Engineer: An aspartate just ahead of two prolines marks this site on a glutathione S-transferase domain-containing protein from Actinomycetes.

The target sequence is: MILHFCPRADWEAALETGTYRAPSLDTQGFIHCSTPAQVAIPANVLVRGRTDILLLILDEEKLPEPIVWEDGDPPDPGGMQFPHLYAPIPVAAVTATREWLPEPDGSFREPTDLPA

The starting nanobody is: QLQLQESGPGLVKPSETLSLTCTVSGGSISKRNYIWGWIRQPPGKGLEWIGHINVRGVSAYNPSLENRVTISVDTSKNQFSLKLSSVTAADTAVYYCARVPTWYIGDLEKWLAYRGQGTLVTVSS

The two are predicted to dock like this:
């Protein structure tokens, strides 16, 4: 399962245009993604304490480019790789969304309410 | 480990082009998920980002500089470069090249862990 987290407002804007473009696509050349087991790691770096975060659940078969597994940056000491997408996400490739709230201390934990 | 070293003239005349090169050693510049960037620190001021680029040419620039700045990559020399045209005294600063940590791309203090030594460029007649 491949996830991407974004502000709710960015997803709502994507529904109007049919395509989600993370800012990183235009500035870095790819969209940062995660598995459910990984997703809290970048969330605690990038969006700690935010209450407006959605998880987008992706159908890889509907993506315009294949997922590329690469090191994060900084690299994981254990060699863990992260899924990167070198293309925008069509809204049709998002099979579900989930609100994802931090704990009272602002930290995110691995999401537990994902579809099967 | 990657090492970065800035090179170029330390003195540039007003209205001319500031040109710097960053040489990367201890690894390849060519990884498509790596981001290479330039920041500067004017005397007595905080850090200012200039821009960054990947090996495929996807770039972003500080809007206040974008009309005057070009960052480019030369994979054959394992280098990337900065050109800043039409300089004034306001462009006097210490210039740093860096490998940009993509999870911290908006946090310039984190770039300092991945930067070169820095080079002072003075704009003066």
């Amino acid at each position: 399962m491949i996830l991407h987290f974004c502000p709710r407002a960015d997803w709502e804007a994507a529904l109007e245009t049919g395509t989600y473009r993370a800012p990183s696509l235009d500035t870095q050349g790819f969209i940062h993604c995660s598995t459910p087991a990984q997703v809290a790691i970048p969330a605690n770096v990038l969006v700690r304490g935010r209450t407006d975060i959605l998880l987008l659940i992706l159908d890889e078969e509907k993506l315009p480019e294949p997922i590329v597994w690469e090191d994060g940056d900084p690299p994981d000491p254990g060699g863990m790789q992260f899924p990167h997408l070198y293309a925008p996400i069509p809204v049709a490739a998002v099979t579900a969304t989930r609100e994802w709230l931090p704990e009272p201390d602002g930290s995110f934990r691995e999401p537990t309410d994902l579809p099967a | 480990q990657l090492q970065l070293q800035e090179s170029g003239p330390g003195l540039v005349k007003p209205s001319e082009t500031l040109s710097l090169t960053c040489t990367v050693s201890g690894g390849s510049i060519s990884k498509r998920n790596y981001i290479w960037g330039w920041i500067r620190q004017p005397p007595g001021k905080g850090l200012e980002w200039i821009g960054h680029i990947n090996v495929r040419g996807v770039s972003a620039y500080n809007p206040s500089l974008e009309n005057r700045v070009t960052i480019s990559v030369d994979t054959s020399k394992n280098q990337f470069s900065l050109k800043l045209s039409s300089v004034t005294a306001a462009d006097t600063a210490v210039y740093y090249c860096a490998r940009v940590p993509t999870w911290y791309i908006g946090d310039l203090e984190k770039w300092l862990a991945y930067r070169g030594q820095g080079t002072l460029v003075t704009v003066s007649s």

How do they meet?

Analyst: Every structure and outcome here is a computed prediction, with no experimental check. That aspartate, target Asp73, lies in an acidic loop met by the binder's CDR1 and CDR3 loops, while CDR2 rests against a helix ending at target Thr27 and Gln28. Numbering is sequential along each chain, not by antibody scheme. Mutations are always in the binder, their contact partners are in the target, and the parent is the best design so far.

Engineer: What do Ile35→Leu, His52→Gln and Arg99→Thr do?

Analyst: Ile35 touches Gln28, His52 hydrogen-bonds to the Thr27 backbone, and Arg99 forms a salt bridge with Asp73. The predicted effect is strongly negative, and no reliable pose remains. Losing the charge pair may matter, but the mutations cannot be separated.

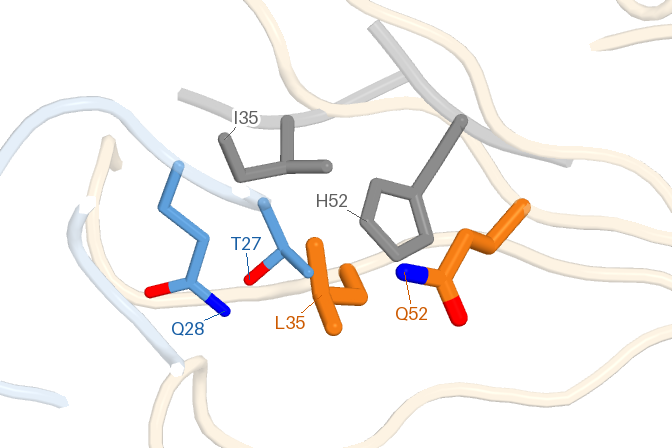
His52→Gln and Ile35→Leu are shown by target Thr27 and Gln28, with old side chains gray, new ones orange and target residues blue. Only one of the repeated predictions is pictured each time, with dashes for its possible hydrogen bonds; the text follows the consensus of the predictions, so the two can differ.

Engineer: And Asn33→Lys, Ile35→Thr and Ile105→Gln?

Analyst: Asn33 meets Phe30 and Glu70 and bonds to the Asp71 backbone; both isoleucines touch Gln28. This has a large negative predicted effect, leaving the binder's placement uncertain. Less nonpolar cover for Gln28 could contribute.

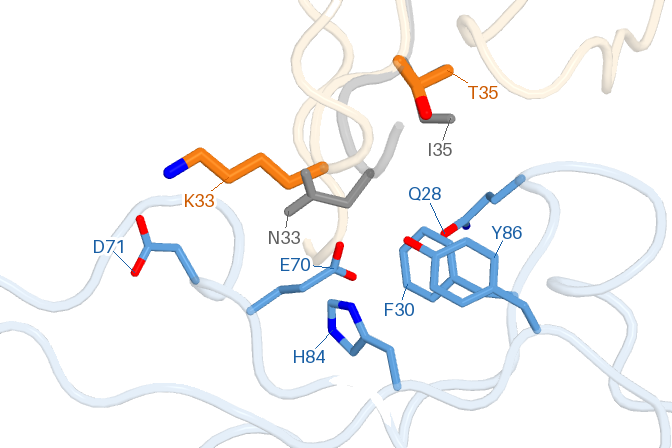
Asn33→Lys and Ile35→Thr are overlaid on the parent's pose near target Gln28, Glu70 and Asp71.

Engineer: What about Ile35→Val, Thr102→Ala and Ile105→Gly?

Analyst: All three original residues contact Gln28, and Thr102 also reaches Asp73. The prediction is sharply negative, without a dependable pose. Each side chain shrinks, plausibly removing packing.

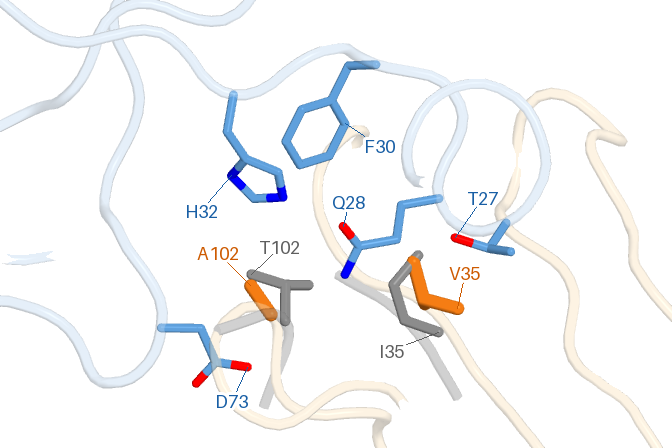
Thr102→Ala and Ile35→Val appear beside target Gln28 and Asp73.

Engineer: How do Arg32→Lys, Ala60→Thr and Tyr104→Phe fare?

Analyst: Arg32 pairs with Glu70 and touches Val68 and Tyr86, Ala60 meets Thr27, and Tyr104 lies against Val45 and Pro74. The predicted effect is heavily negative. With the pose unresolved, contacts cannot explain why such conservative changes cost so much.

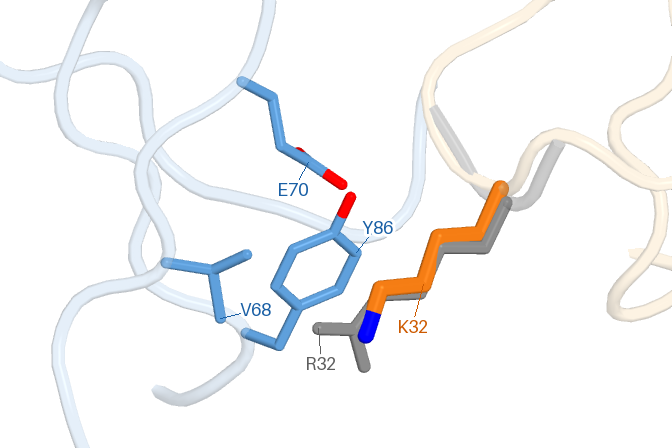
Arg32→Lys is drawn with target Val68, Glu70 and Tyr86.

Engineer: Take Ile35→Asn, Val58→His and Pro101→Arg.

Analyst: Ile35 sits on Gln28 and Val58 on Gly29, while Pro101 grazes Asp73. A strongly negative effect is predicted, with no clear docking. The larger histidine and arginine might crowd the interface.

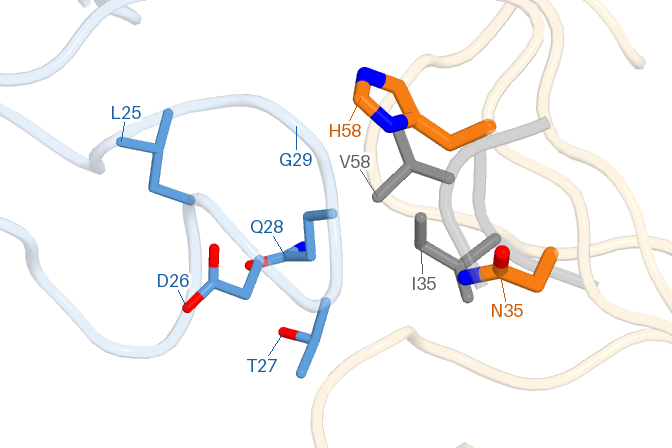
Val58→His and Ile35→Asn appear along target Leu25 through Gly29.

Engineer: What follows from Arg32→Trp, Arg56→Tyr and Tyr104→Val?

Analyst: Arg32 holds the Glu70 salt bridge, Arg56 brushes Tyr86, and Tyr104 covers Val45 and Pro74. The predicted effect is very negative and the pose uncertain. Removing two positive charges near an acidic loop may hurt.

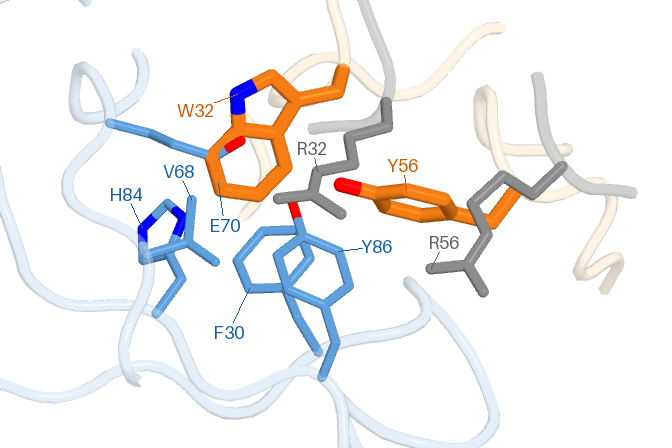
Arg32→Trp and Arg56→Tyr are laid onto the parent's pose by target Glu70 and Tyr86.

Engineer: And His52→Leu, Val58→Thr and Tyr104→Glu?

Analyst: His52 bonds to Thr27, Val58 meets Gly29, and Tyr104 rests on Val45 and Pro74. This comes out strongly negative in the prediction, with no trustworthy placement. Leucine cannot make histidine's hydrogen bond, and glutamate probably suits a nonpolar patch poorly.

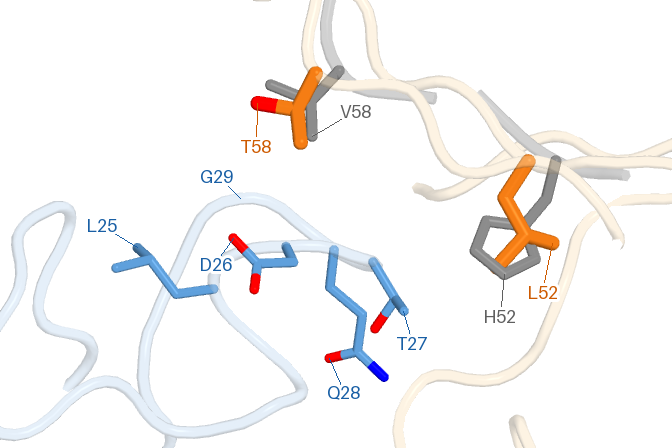
Val58→Thr and His52→Leu are shown with target Thr27 and Gly29.

Engineer: What about Tyr34→Arg, Val100→Ala and Thr102→Ser?

Analyst: Tyr34 has no consistent contact, Val100 skims Asp73, and Thr102 touches Gln28 and Asp73. The predicted effect is positive, so this variant becomes the parent. Arg34 forms a salt bridge with Asp71 and bonds to the Gly72 backbone. The Ser102 backbone hydrogen-bonds to Gln28 and to the Asp73 backbone, while Ala100 stays marginal. Binder Arg32 loses Val68 and its Glu70 bridge, and Trp103 stops packing against Asp73. Added charge and a closer backbone fit may outweigh those losses, though neither is isolated.

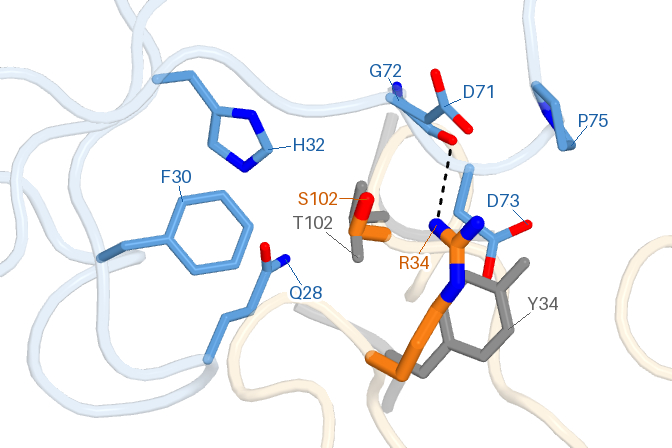
Thr102→Ser and Tyr34→Arg appear among target Gln28, Asp71, Gly72 and Asp73.

Engineer: How about Ile35→His, Val58→Thr and Trp103→Val?

Analyst: Ile35 touches Gln28, and Val58 now meets Thr27 and Gly29. Trp103 spans Ile41, Pro42, Val45 and Phe82, with a backbone bond to Asp73. The predicted effect is large and negative. His35 adds a bond to the Gln28 backbone and Thr58 gains contact with Gln28, but Val103 keeps only Val45 and the backbone bond. Valine may be too short for this hydrophobic patch.

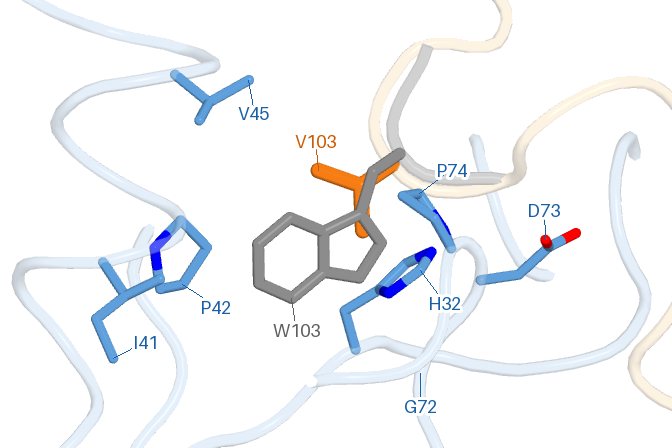
Trp103→Val is drawn against target Ile41, Pro42 and Val45.

Engineer: And Trp103→Met alone?

Analyst: Tryptophan covers that same patch, including Phe82. Here the predicted effect is positive, and methionine is carried forward. It contacts Gly72, Asp73 and Phe82 and keeps the backbone bond. Binder Arg34 gains a salt bridge with Asp73, while Asn33 loses Phe30. A flexible, unbranched chain may fit more easily beside the acidic loop.

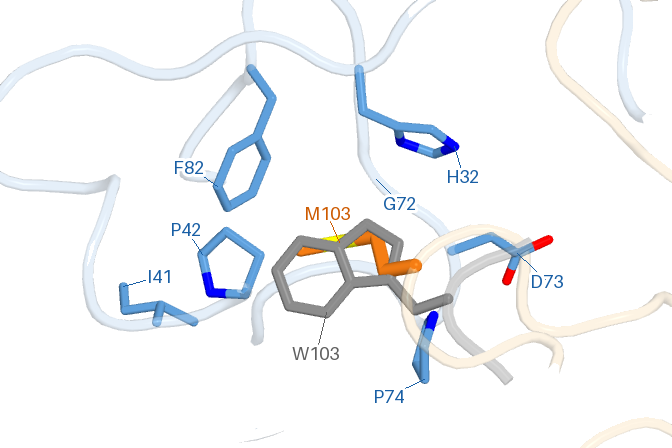
Trp103→Met is shown near target Gly72, Asp73 and Phe82.

Engineer: What do Val58→Asp, Ser59→Tyr and Met103→Lys do?

Analyst: Val58 now lies along Asp26 through Gly29, Ser59 grazes Asp26 and Thr27, and Met103 touches Gly72, Asp73 and Phe82. The prediction is steeply negative, with no settled pose. Repulsion between binder Asp58 and target Asp26 is one possible cause.

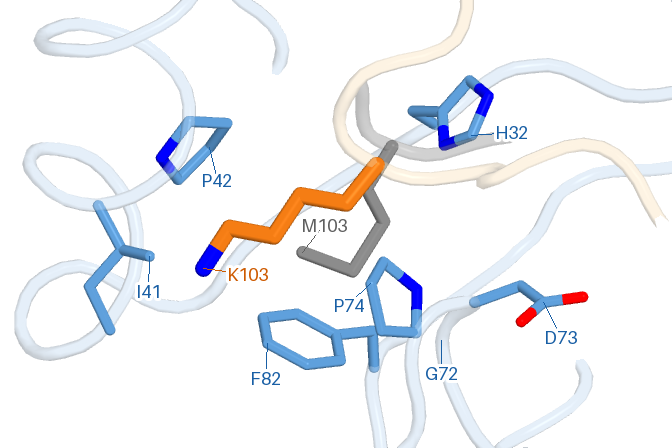
Met103→Lys is overlaid on the parent's pose beside target Asp73 and Phe82.

Engineer: Consider Asn33→Lys, Asn54→Thr and Pro101→Gln.

Analyst: The asparagines bond to the backbones of Asp71 and Gln28, respectively, and Pro101 brushes Asp73 and Pro74. Their replacement has a strongly negative predicted effect. Lys33 preserves its position's contacts and Gln101 packs against Asp73 and Pro74, but Thr54 touches Gln28 without the hydrogen bond. Binder Arg34 loses both salt bridges and its Gly72 bond. Extra packing apparently cannot repay these polar losses.

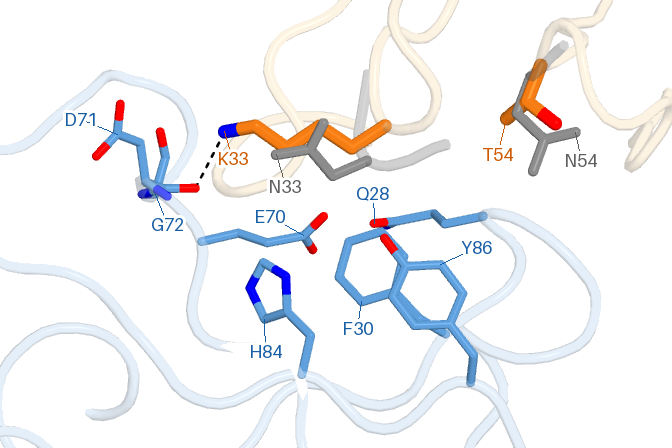
Asn33→Lys and Asn54→Thr appear with target Gln28, Glu70 and Asp71.

Engineer: And Val58→Gln, Ser102→Tyr and Met103→Tyr?

Analyst: Val58 lines the target helix's end, while Ser102 and Met103 both bond to the Asp73 backbone. The predicted effect is severely negative, and docking becomes uncertain. Two adjacent rings could obstruct that close backbone approach.

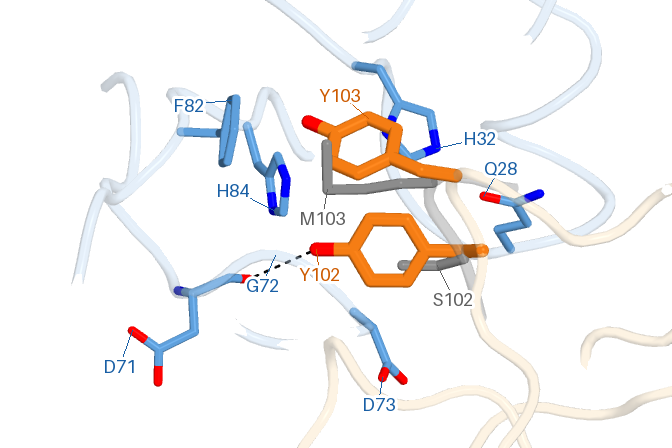
Ser102→Tyr and Met103→Tyr are drawn near target Gln28, Asp73 and Phe82.

Engineer: What of Val58→Tyr, Ala60→Thr and Arg99→His?

Analyst: Val58 and Ala60 share Thr27, and Arg99 pairs with Asp73. A large negative effect is predicted, with no reliable pose. Added bulk may crowd the helix, and mostly neutral histidine would probably lose the salt bridge.

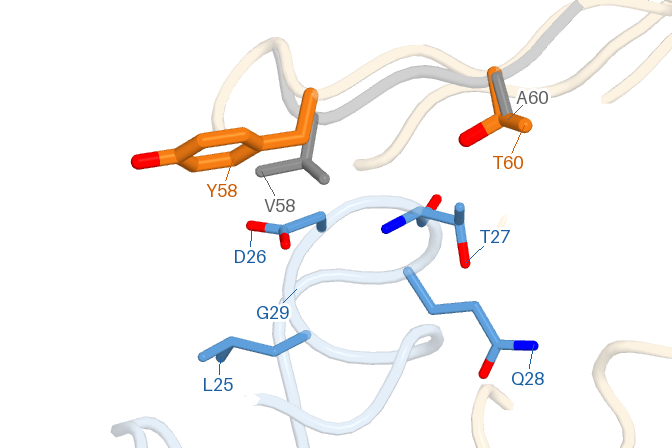
Val58→Tyr and Ala60→Thr are laid onto the parent's pose along target Leu25 through Gly29.

Engineer: How does Ser102→Arg fare by itself?

Analyst: Serine's backbone links Gln28 and Asp73. The predicted effect is strongly negative, leaving placement unresolved. Arginine's charge complements the loop, so its size is the likelier problem.

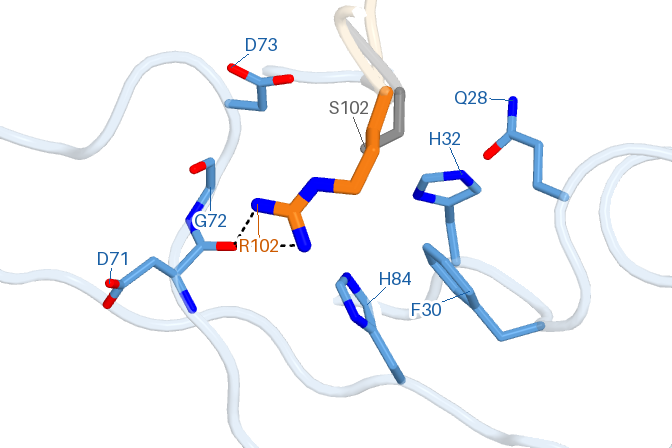
Ser102→Arg is shown among target Gln28, His32 and Asp73.

Engineer: And Asn33→Leu?

Analyst: Asn33 touches Glu70 and bonds to the Asp71 backbone. This single mutation's predicted effect is sharply negative, with no dependable pose. Leucine is similar in size but nonpolar, suggesting that the hydrogen bond matters.

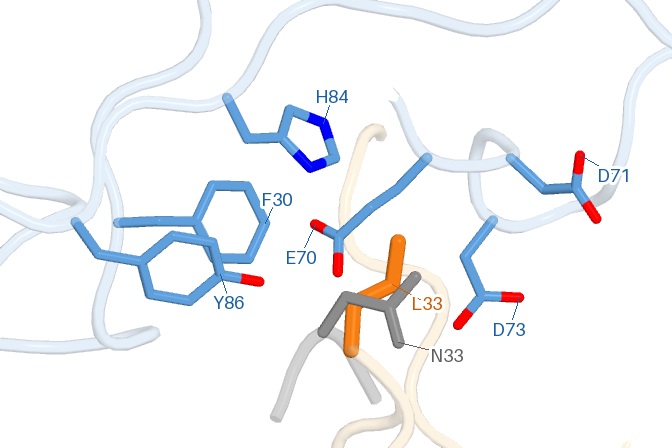
Asn33→Leu appears beside target Glu70, Asp71 and Tyr86.

Engineer: What about Arg32→Pro, Met103→Arg and Asp107→Asn?

Analyst: Arg32 touches Tyr86, Met103 meets Gly72, Asp73 and Phe82, and Asp107 has no lasting contact. The predicted effect is positive, and all three mutations are kept. Pro32 retains Tyr86, Arg103 rests on Val45 and keeps the Asp73 backbone bond, and Asn107 still lacks a steady partner. The contacts do not explain the gain, though a stiffer CDR1 or less negative charge might help.

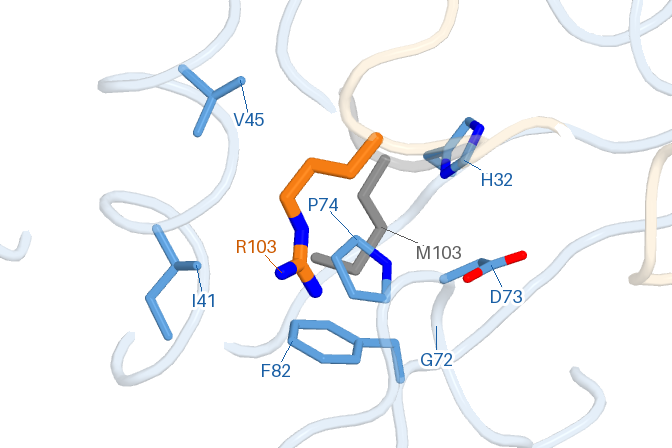
Met103→Arg is drawn with target Val45, Asp73 and Phe82.

Engineer: Which design is best overall?

Analyst: That variant, predicted to be far better than the start and with a confidently modelled interface: QLQLQESGPGLVKPSETLSLTCTVSGGSISKPNRIWGWIRQPPGKGLEWIGHINVRGVSAYNPSLENRVTISVDTSKNQFSLKLSSVTAADTAVYYCARAPSRYIGNLEKWLAYRGQGTLVTVSS

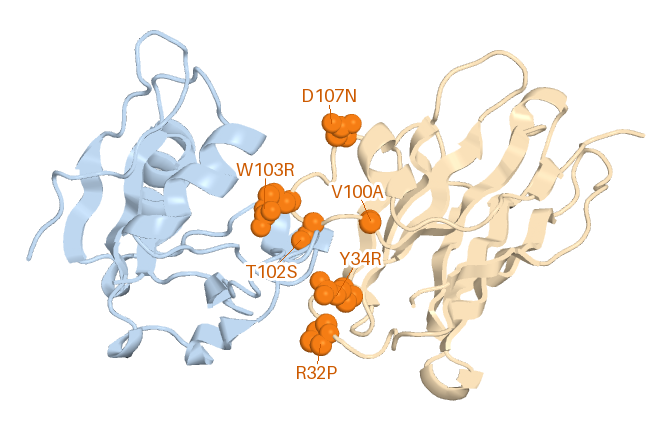
The whole complex shows the target in pale blue and the binder in pale orange, with side chains that differ from the start as orange spheres.

Engineer: So what does this target want from a binder?

Analyst: The predictions favor pairing binder positions 102 and 103 with the backbone of target Asp73, using a small residue at 102 and a long, flexible one such as methionine or arginine at 103. Around the target's acidic loop, they favor a hydrogen-bonding Asn33 and arginines at binder positions 34 and 99. Binder His52 and Asn54 bond to the backbone of target Thr27 and Gln28, supported by the binder's nonpolar Ile35, Val58 and Ala60, while its Tyr104 covers target Val45 and Pro74.

The clearest things to avoid in the binder are arginine at 102 and leucine at 33, each harmful alone in the predictions. Bulk or negative charge at 58, a short side chain at 103, and replacing Ile35, Arg99 or Tyr104 also look unfavorable, but that evidence comes only from combined mutations.